The target is a LysR substrate-binding domain-containing protein from Microbacteriaceae, possibly represented here by a single domain. Its site combines an exposed β-strand, an adjacent helix with a largely nonpolar face, and nearby loops. Every structure and outcome below is computed, and no binding has been measured.

Target sequence: MGGRGLAMAELMVEPLDIALPLDHRLADRPTVTAADLVGETWIGVPDGFPFERIMQEIETASGGPVRVEQRFASTRVTEAFVAAGLGIAVVPRYTAGTAGIVVKPLRGVNSVRHIVALMRPDRAERLSVRTVVRELWAQAGRIVHAM

Starting minibinder, 63 residues: MERIRASSFEDDDGVTVDIDIEEVDGVIRVTVRVRSNNGELIFRFSVPSDFDSSDLDLYIRFI

The two are predicted to dock like this:
Amino acid sequence: MGGRGLAMAELMVEPLDIALPLDHRLADRPTVTAADLVGETWIGVPDGFPFERIMQEIETASGGPVRVEQRFASTRVTEAFVAAGLGIAVVPRYTAGTAGIVVKPLRGVNSVRHIVALMRPDRAERLSVRTVVRELWAQAGRIVHAM
Amino acid sequence: MERIRASSFEDDDGVTVDIDIEEVDGVIRVTVRVRSNNGELIFRFSVPSDFDSSDLDLYIRFI
């Protein structure tokens, strides 16, 4: 019910990429596909959509269930396990750390999440709200275009 | 420095939004930090000196 009573402005779309340890066989690839990832051990698949949908696409490409060793709620913990060579993971492109991992776009899967501003409809016209939302949208564009 | 918490959805998804507003050399600078268990995004921008933060009411979520 909360979402029905709120106005929404999309700030950005964030791709969900594949985190690999630095010495992974795919580390020098510009991108990866689900077929490239067949047989990999996965660390931490966050519950919920769209992370779950991405894992389903990979399972489809691999012809069966994927191996998941550990599940964590924290992306930072997940990245640390990937950096240690304990598996690979799905990470958000703009918020993932870079220490000890490489991050690869996943081709052939619409693997994104949306970052939105929500506000009460009667508040959406306030100058303060409009100003902040406009600036957030502009800065989100800079983040996207800098990548 | 003035800090405004702009999100009440943090309990459902763990998202916390902090808005720090400060005046430096006649310029009002705004820093918005969006924190979750999946990391952090930081937005920085300047607004006119007549910007009024007292009625700012918005939330940021990942969907």

The binder's last strand pairs with the target strand from His114 to Leu118, while binder Phe43, Phe45 and Phe51 lie along the target helix from Ser128 to Ile143. Each design edits the binder and is compared with the template, the best design so far.

The first design changes leucine 56 to glutamate and leucine 58 to phenylalanine. Both leucines touch target Val132, and Leu56 also meets Ser128 and Val129. Modeling suggests a large loss of affinity, with no reliable bound structure. A charge beside two valines is plausibly costly, although the edits are not separated.

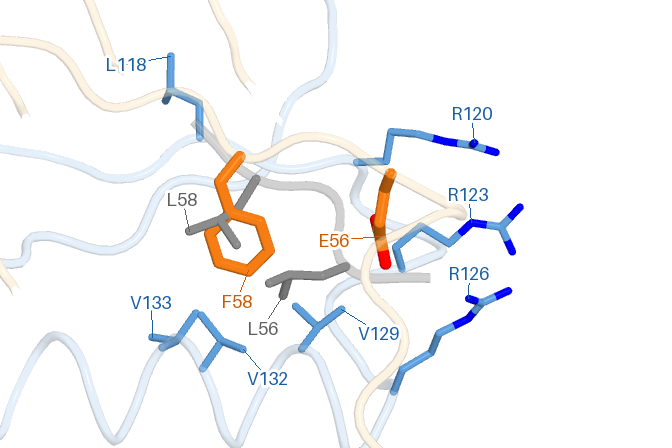
Leucine 56 to glutamate and leucine 58 to phenylalanine near target Val129 and Val132, with old side chains gray, new ones orange and target residues blue. Throughout, dashed lines are the polar contacts of just the one model drawn; the discussion ignores those that don't recur across predictions.

Serine 46 to leucine and aspartate 52 to phenylalanine replace residues that only graze target Glu135 and Ser128, respectively. The predicted interface is far worse than the template's. No dependable complex emerges, and such marginal contacts do not explain why.

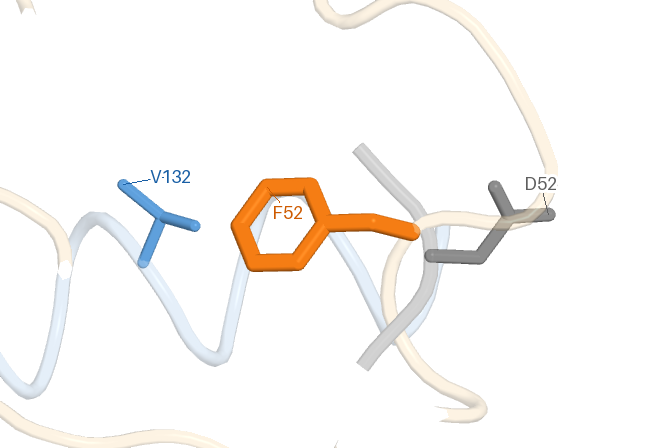
Aspartate 52 to phenylalanine, with target Val132.

The next design combines leucine 58 to phenylalanine, at target Val132, with tyrosine 59 to isoleucine, where the tyrosine rests on target Leu118 and forms a backbone hydrogen bond with it. This variant is predicted to engage the target more strongly and becomes the template. In a shifted pose, binder Phe58 reaches both Val132 and Leu136, Ile59 keeps the tyrosine's contacts, and Asp55 gains salt bridges to target Arg123 and Arg126. The larger ring may cover the helix better, and its acceptance here points to Glu56 as the earlier liability.

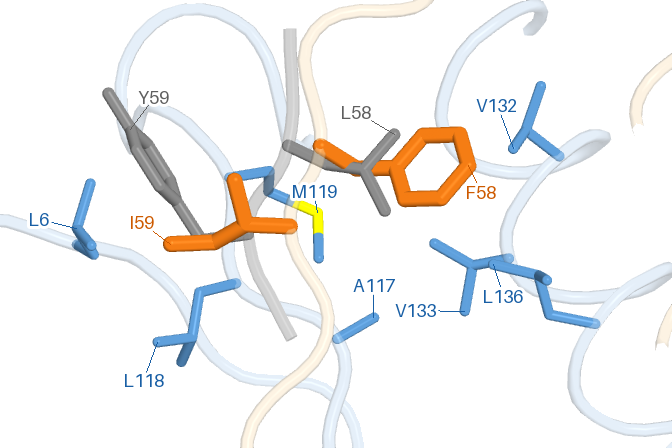
Leucine 58 to phenylalanine and tyrosine 59 to isoleucine, with target Leu118, Val132 and Leu136.

Asparagine 37 to aspartate alters a loop residue that brushes target Arg76, and arginine 61 to tyrosine alters one that pairs with the target backbone at Val116 and leans on Leu118. So edited, the binder is expected to bind far less strongly. The model cannot place it reliably, leaving the responsible edit unclear.

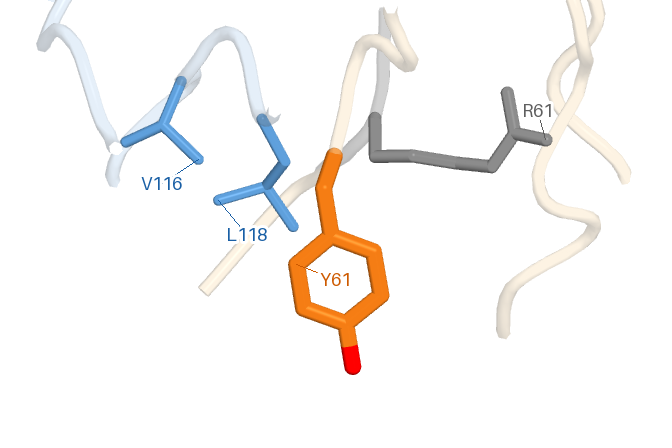
Arginine 61 to tyrosine, with target Val116 and Leu118.

Isoleucine 59 to valine and arginine 61 to lysine shorten two strand residues that flank target Leu118. The target is predicted to find this design a looser partner. Both positions keep their contacts, but hydrogen bonds elsewhere to target Arg123, Ser128 and Gln139 disappear, so the cost may be indirect.

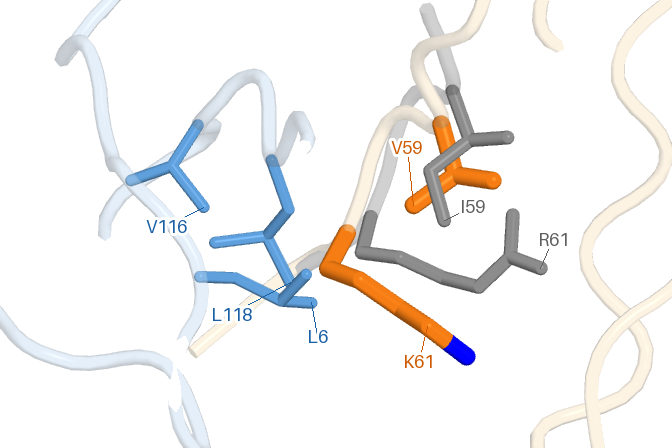
Isoleucine 59 to valine and arginine 61 to lysine, with target Val116 and Leu118.

Asparagine 38 to threonine, at a contact with target Gly97, is paired with isoleucine 59 to phenylalanine, at Leu118. The binder bearing these edits engages the target more tightly in the model, and both are carried forward. The pose shifts, binder Thr38 hydrogen-bonds to target Thr95 and Arg113, and binder Asn37 gains a backbone bond to target Thr75. Phe59 keeps its strand pairing but does not pack against Leu118. Better anchoring of the loop is a likely contributor, though neither edit is tested alone.

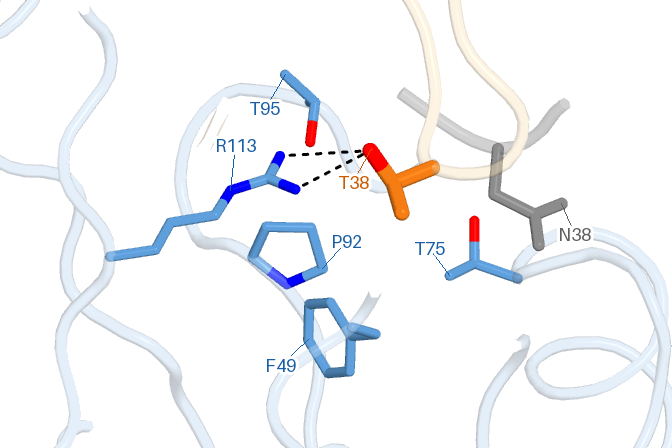
Asparagine 38 to threonine, with the old binder laid onto the new pose near target Thr75, Thr95 and Arg113.

Phenylalanine 43 to leucine and phenylalanine 62 to tyrosine come next. The first ring lies on target Leu136, Gln139, Ala140 and Ile143, the second on Arg113 and Ile115. Modeling indicates that the binder loses much of its affinity. Tyr62 adds a hydrogen bond to Arg113, but Leu43 misses Ile143, and binder Leu41 leaves target Tyr94 and Thr95. Leucine may be too small to span this stretch of helix.

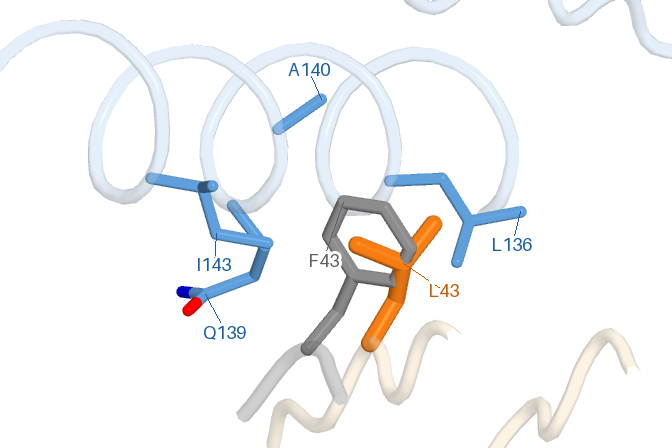
Phenylalanine 43 to leucine, with target Leu136, Gln139, Ala140 and Ile143.

Phenylalanine 62 to leucine, at target Arg113 and Ile115, is joined by isoleucine 63 to leucine, at His114 and Val116. The computed interface falls far below the template's. Backbone pairing survives, but Leu62 loses Arg113 and Leu63 no longer packs against His114. The strand's end may fit less snugly, perhaps because leucine lacks isoleucine's strand-favoring β-branch.

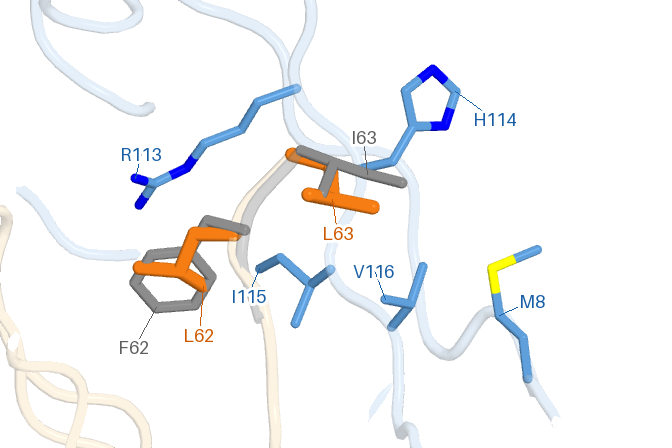
Phenylalanine 62 to leucine and isoleucine 63 to leucine, with target Arg113, His114, Ile115 and Val116.

Arginine 3 to leucine changes a residue with no persistent target contact, while asparagine 37 to aspartate changes one that touches target Pro46 and hydrogen-bonds to Ala73 and Thr75. The variant is predicted to engage less strongly than the template. Of these contacts, Asp37 retains only the backbone pairing with Thr75. Losing the amide donor may matter in this pose, as may an effect of Leu3 on the binder's fold.

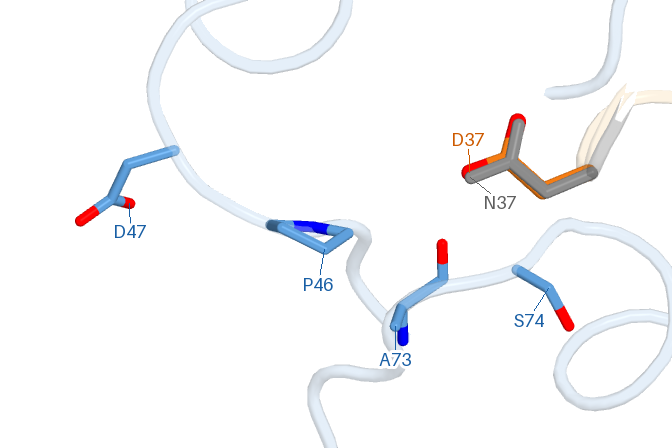
Asparagine 37 to aspartate, with target Pro46, Ala73 and Ser74.

Arginine 3 to leucine, away from the interface, is then combined with phenylalanine 62 to leucine, at target Arg113 and Ile115. Binding is expected to be much weaker, and no credible complex is found. Contacts offer no account of what position 3 contributes.

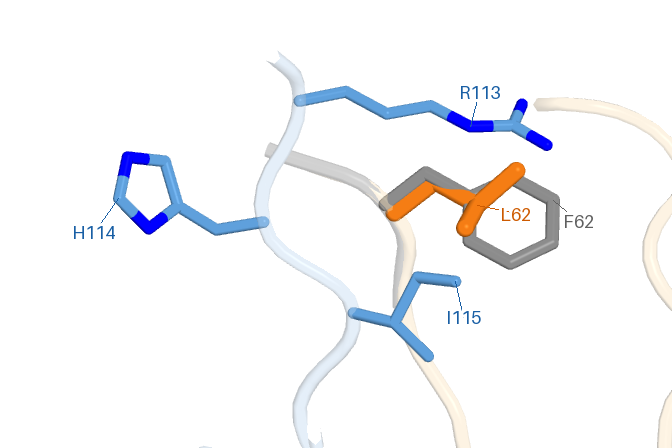
Phenylalanine 62 to leucine, with target Arg113, His114 and Ile115.

Another design unites asparagine 37 to aspartate, at target Pro46, Ala73 and Thr75, with phenylalanine 62 to leucine, at Arg113 and Ile115. The model makes it a tighter partner for the target, and it becomes the template. Binder Asp37 now hydrogen-bonds to target Ser74 and the backbone of Thr75 and Arg76, while binder Thr38 and Gly39 bond to the backbone of target Thr95. Leu62 touches only Arg113. The carboxylate probably caps the start of a target helix, where free backbone NH groups suit a negative charge. Both edits fared poorly before, so either their earlier partners were responsible or they depend on each other.

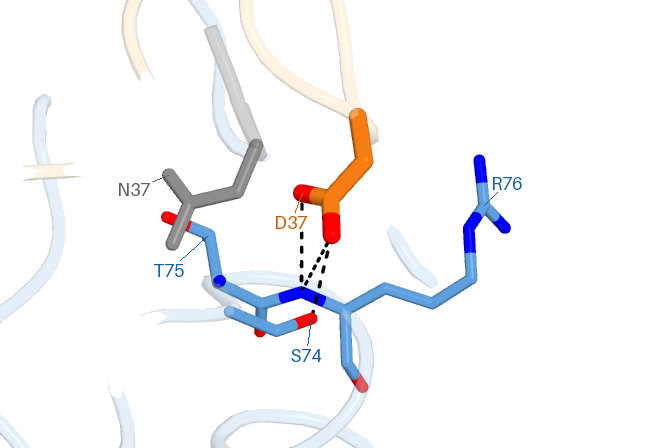
Asparagine 37 to aspartate, with the old binder laid onto the new pose beside target Ser74, Thr75 and Arg76.

Phenylalanine 43 to leucine is paired with arginine 61 to glutamine. The ring now spans target Met12, Leu136, Gln139, Ala140 and Ile143, and the arginine contacts Val116 and Leu118. This binder engages far less tightly in the prediction. Gln61 preserves the arginine's contacts, whereas Leu43 keeps only Gln139 and Ala140, again suggesting an underfilled nonpolar patch.

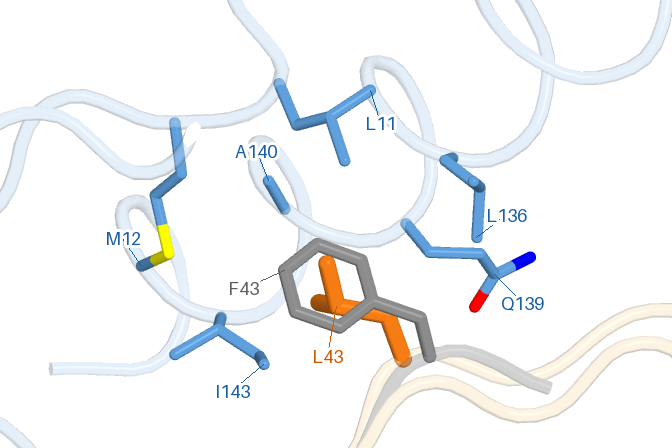
Phenylalanine 43 to leucine, with target Met12, Leu136, Ala140 and Ile143.

Phenylalanine 45 to aspartate and phenylalanine 51 to threonine replace rings that share target Val132, the first also covering Glu135 and Leu136, the second Ser128 and Thr131. Modeling suggests a steep drop in affinity and yields no trustworthy pose. The likely causes are lost nonpolar packing and a negative charge near Glu135.

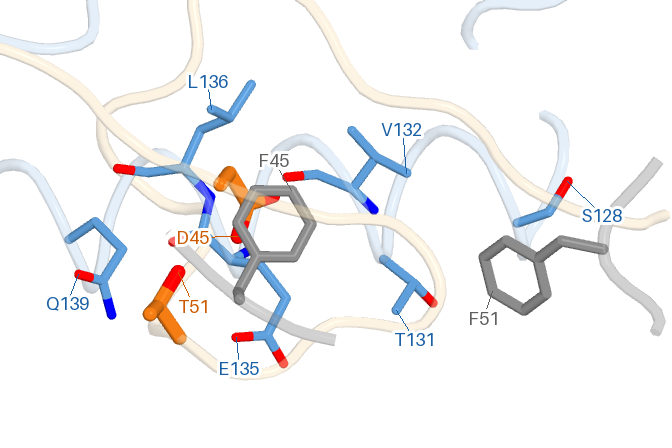
Phenylalanine 45 to aspartate and phenylalanine 51 to threonine, laid onto the template's pose near target Thr131, Val132 and Glu135.

Isoleucine 42 to tryptophan enlarges a residue that skims target Gln139 and Ile143, and arginine 61 to leucine alters the contact at Val116 and Leu118. The interface is predicted to be far poorer, with no settled binding mode. The contacts do not identify a cause, although every design replacing binder Arg61 has lost ground.

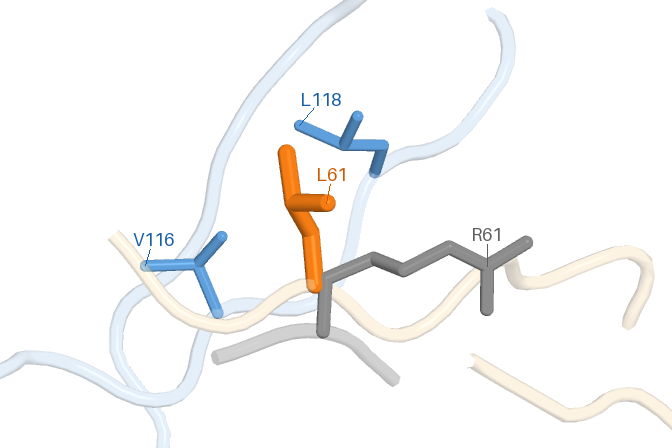
Arginine 61 to leucine, with target Val116 and Leu118.

Leucine 41 to glycine removes a side chain lying on target Met12, Tyr94, Thr95 and Ile143. It comes with aspartate 55 to lysine, where the aspartate forms a salt bridge with target Arg126 and a hydrogen bond with Ser128. The variant is predicted to engage much more weakly and has no reliable placement. Emptying a nonpolar contact and facing an arginine with a like charge could each contribute.

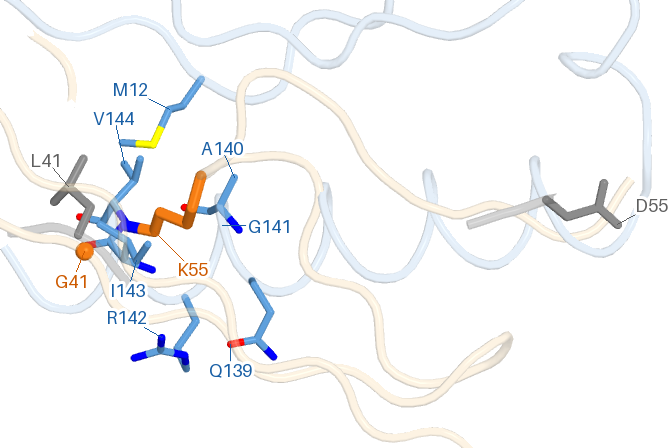
Leucine 41 to glycine and aspartate 55 to lysine, laid onto the template's pose, with target Met12, Gln139 and Ile143.

Leucine 41 to glutamine and phenylalanine 43 to threonine change two residues that share target Met12 and Ile143. With these edits the binder is expected to bind far less strongly, and no convincing complex forms. Polar groups probably cover this hydrophobic surface poorly.

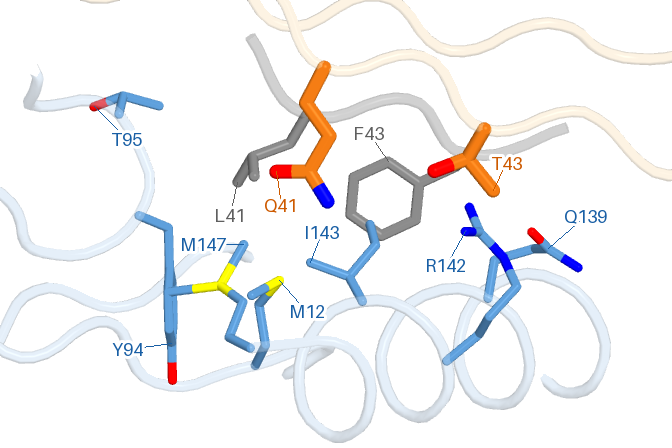
Leucine 41 to glutamine and phenylalanine 43 to threonine, laid onto the template's pose near target Met12, Tyr94 and Ile143.

Threonine 38 to aspartate alters a residue touching target Thr75, Arg76, Glu79 and Thr95, while leucine 62 to phenylalanine restores the ring at Arg113. The target is predicted to find this a looser partner. Asp38 forms a salt bridge with Arg113 and Phe62 regains Ile115, but binder Asp37 loses its bonds to target Ser74 and Arg76. The new contacts apparently do not repay the disturbed cap.

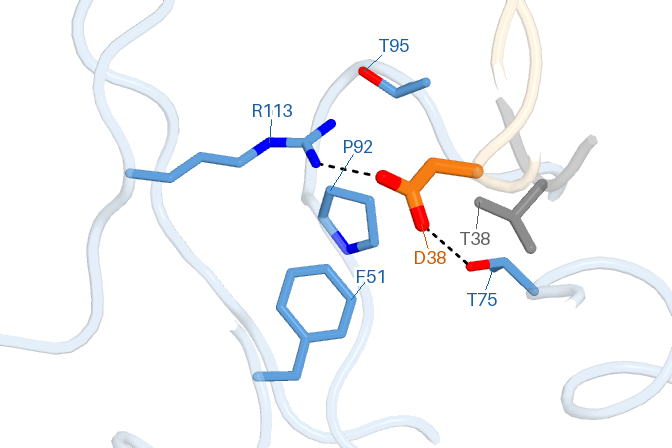
Threonine 38 to aspartate, with the old binder laid onto the new pose near target Thr75, Pro92 and Arg113.

Threonine 38 to tryptophan, between target Thr75 and Thr95, accompanies aspartate 55 to valine, at Arg126, Ser128 and Val129. Modeled engagement is far weaker than the template's. Trp38 packs widely, reaching target Pro46, Phe51, Val90 and Pro92, but binder Asp37 again loses Ser74 and Arg76, and Val55 merely grazes target Val132. The lost polar anchors likely outweigh the added packing.

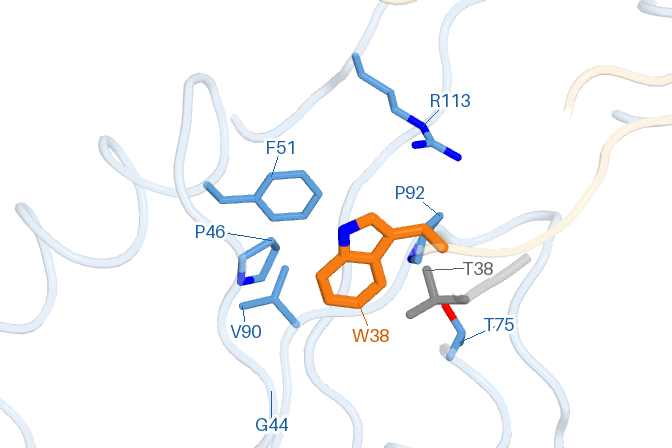
Threonine 38 to tryptophan, with the old binder laid onto the new pose among target Pro46, Phe51, Val90 and Pro92.

Phenylalanine 43 to alanine and phenylalanine 58 to glutamate replace rings that meet target Leu136 and extend to Ile143 and Val132, respectively. Modeling points to a large loss of affinity, without a dependable bound structure. A cavity and a charge against the nonpolar helix face are both plausible reasons.

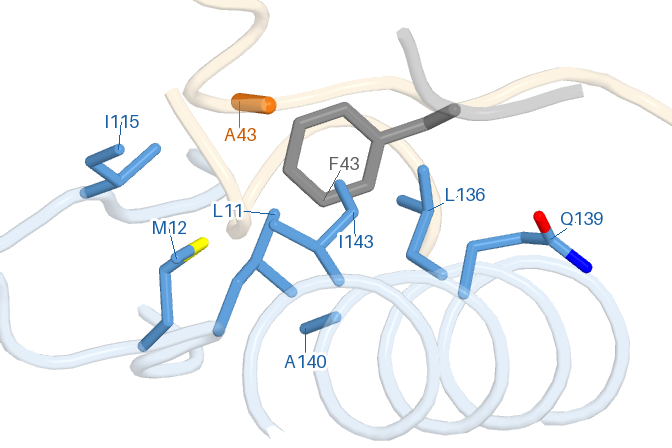
Phenylalanine 43 to alanine, laid onto the template's pose near target Met12, Leu136, Ala140 and Ile143.

The best design is therefore the template carrying Asp37, Thr38, Phe58, Phe59 and Leu62. Its interface is modeled with confidence, and it is predicted to bind far better than the starting binder.

Final sequence: MERIRASSFEDDDGVTVDIDIEEVDGVIRVTVRVRSDTGELIFRFSVPSDFDSSDLDFFIRLI

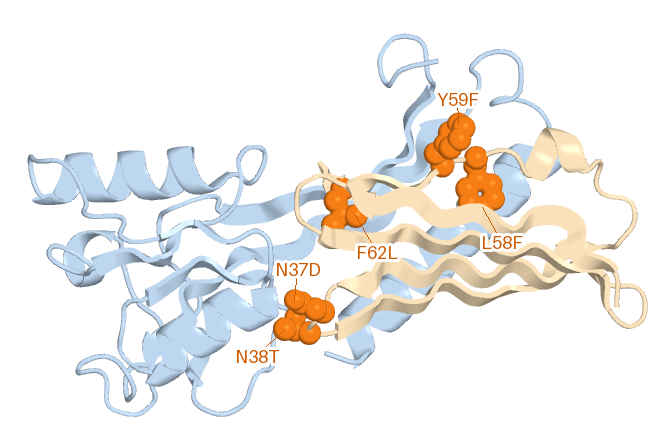
The final complex, with the target pale blue, the binder pale orange and side chains that differ from the start shown as orange spheres.

Because edits come in pairs, individual preferences remain inferences. The predictions favor large nonpolar side chains along the target helix: binder Leu41 and Phe43 over target Met12 and Ile143, and Phe45, Phe51 and Phe58 around target Val132. They favor backbone pairing of binder positions 59, 61 and 63 with target Leu118, Val116 and His114, keeping Arg61 and Ile63, while the choice of leucine or phenylalanine at 62 depends on context. Polar anchors complete the interface, with binder Asp55 at target Arg126 and Ser128, and binder Asp37 at target Ser74 to Arg76, supported by a small, neutral Thr38. The predictions disfavor shrinking or charging the nonpolar contacts, removing the acid at 55, and placing bulk or charge at 38, even when that creates new contacts.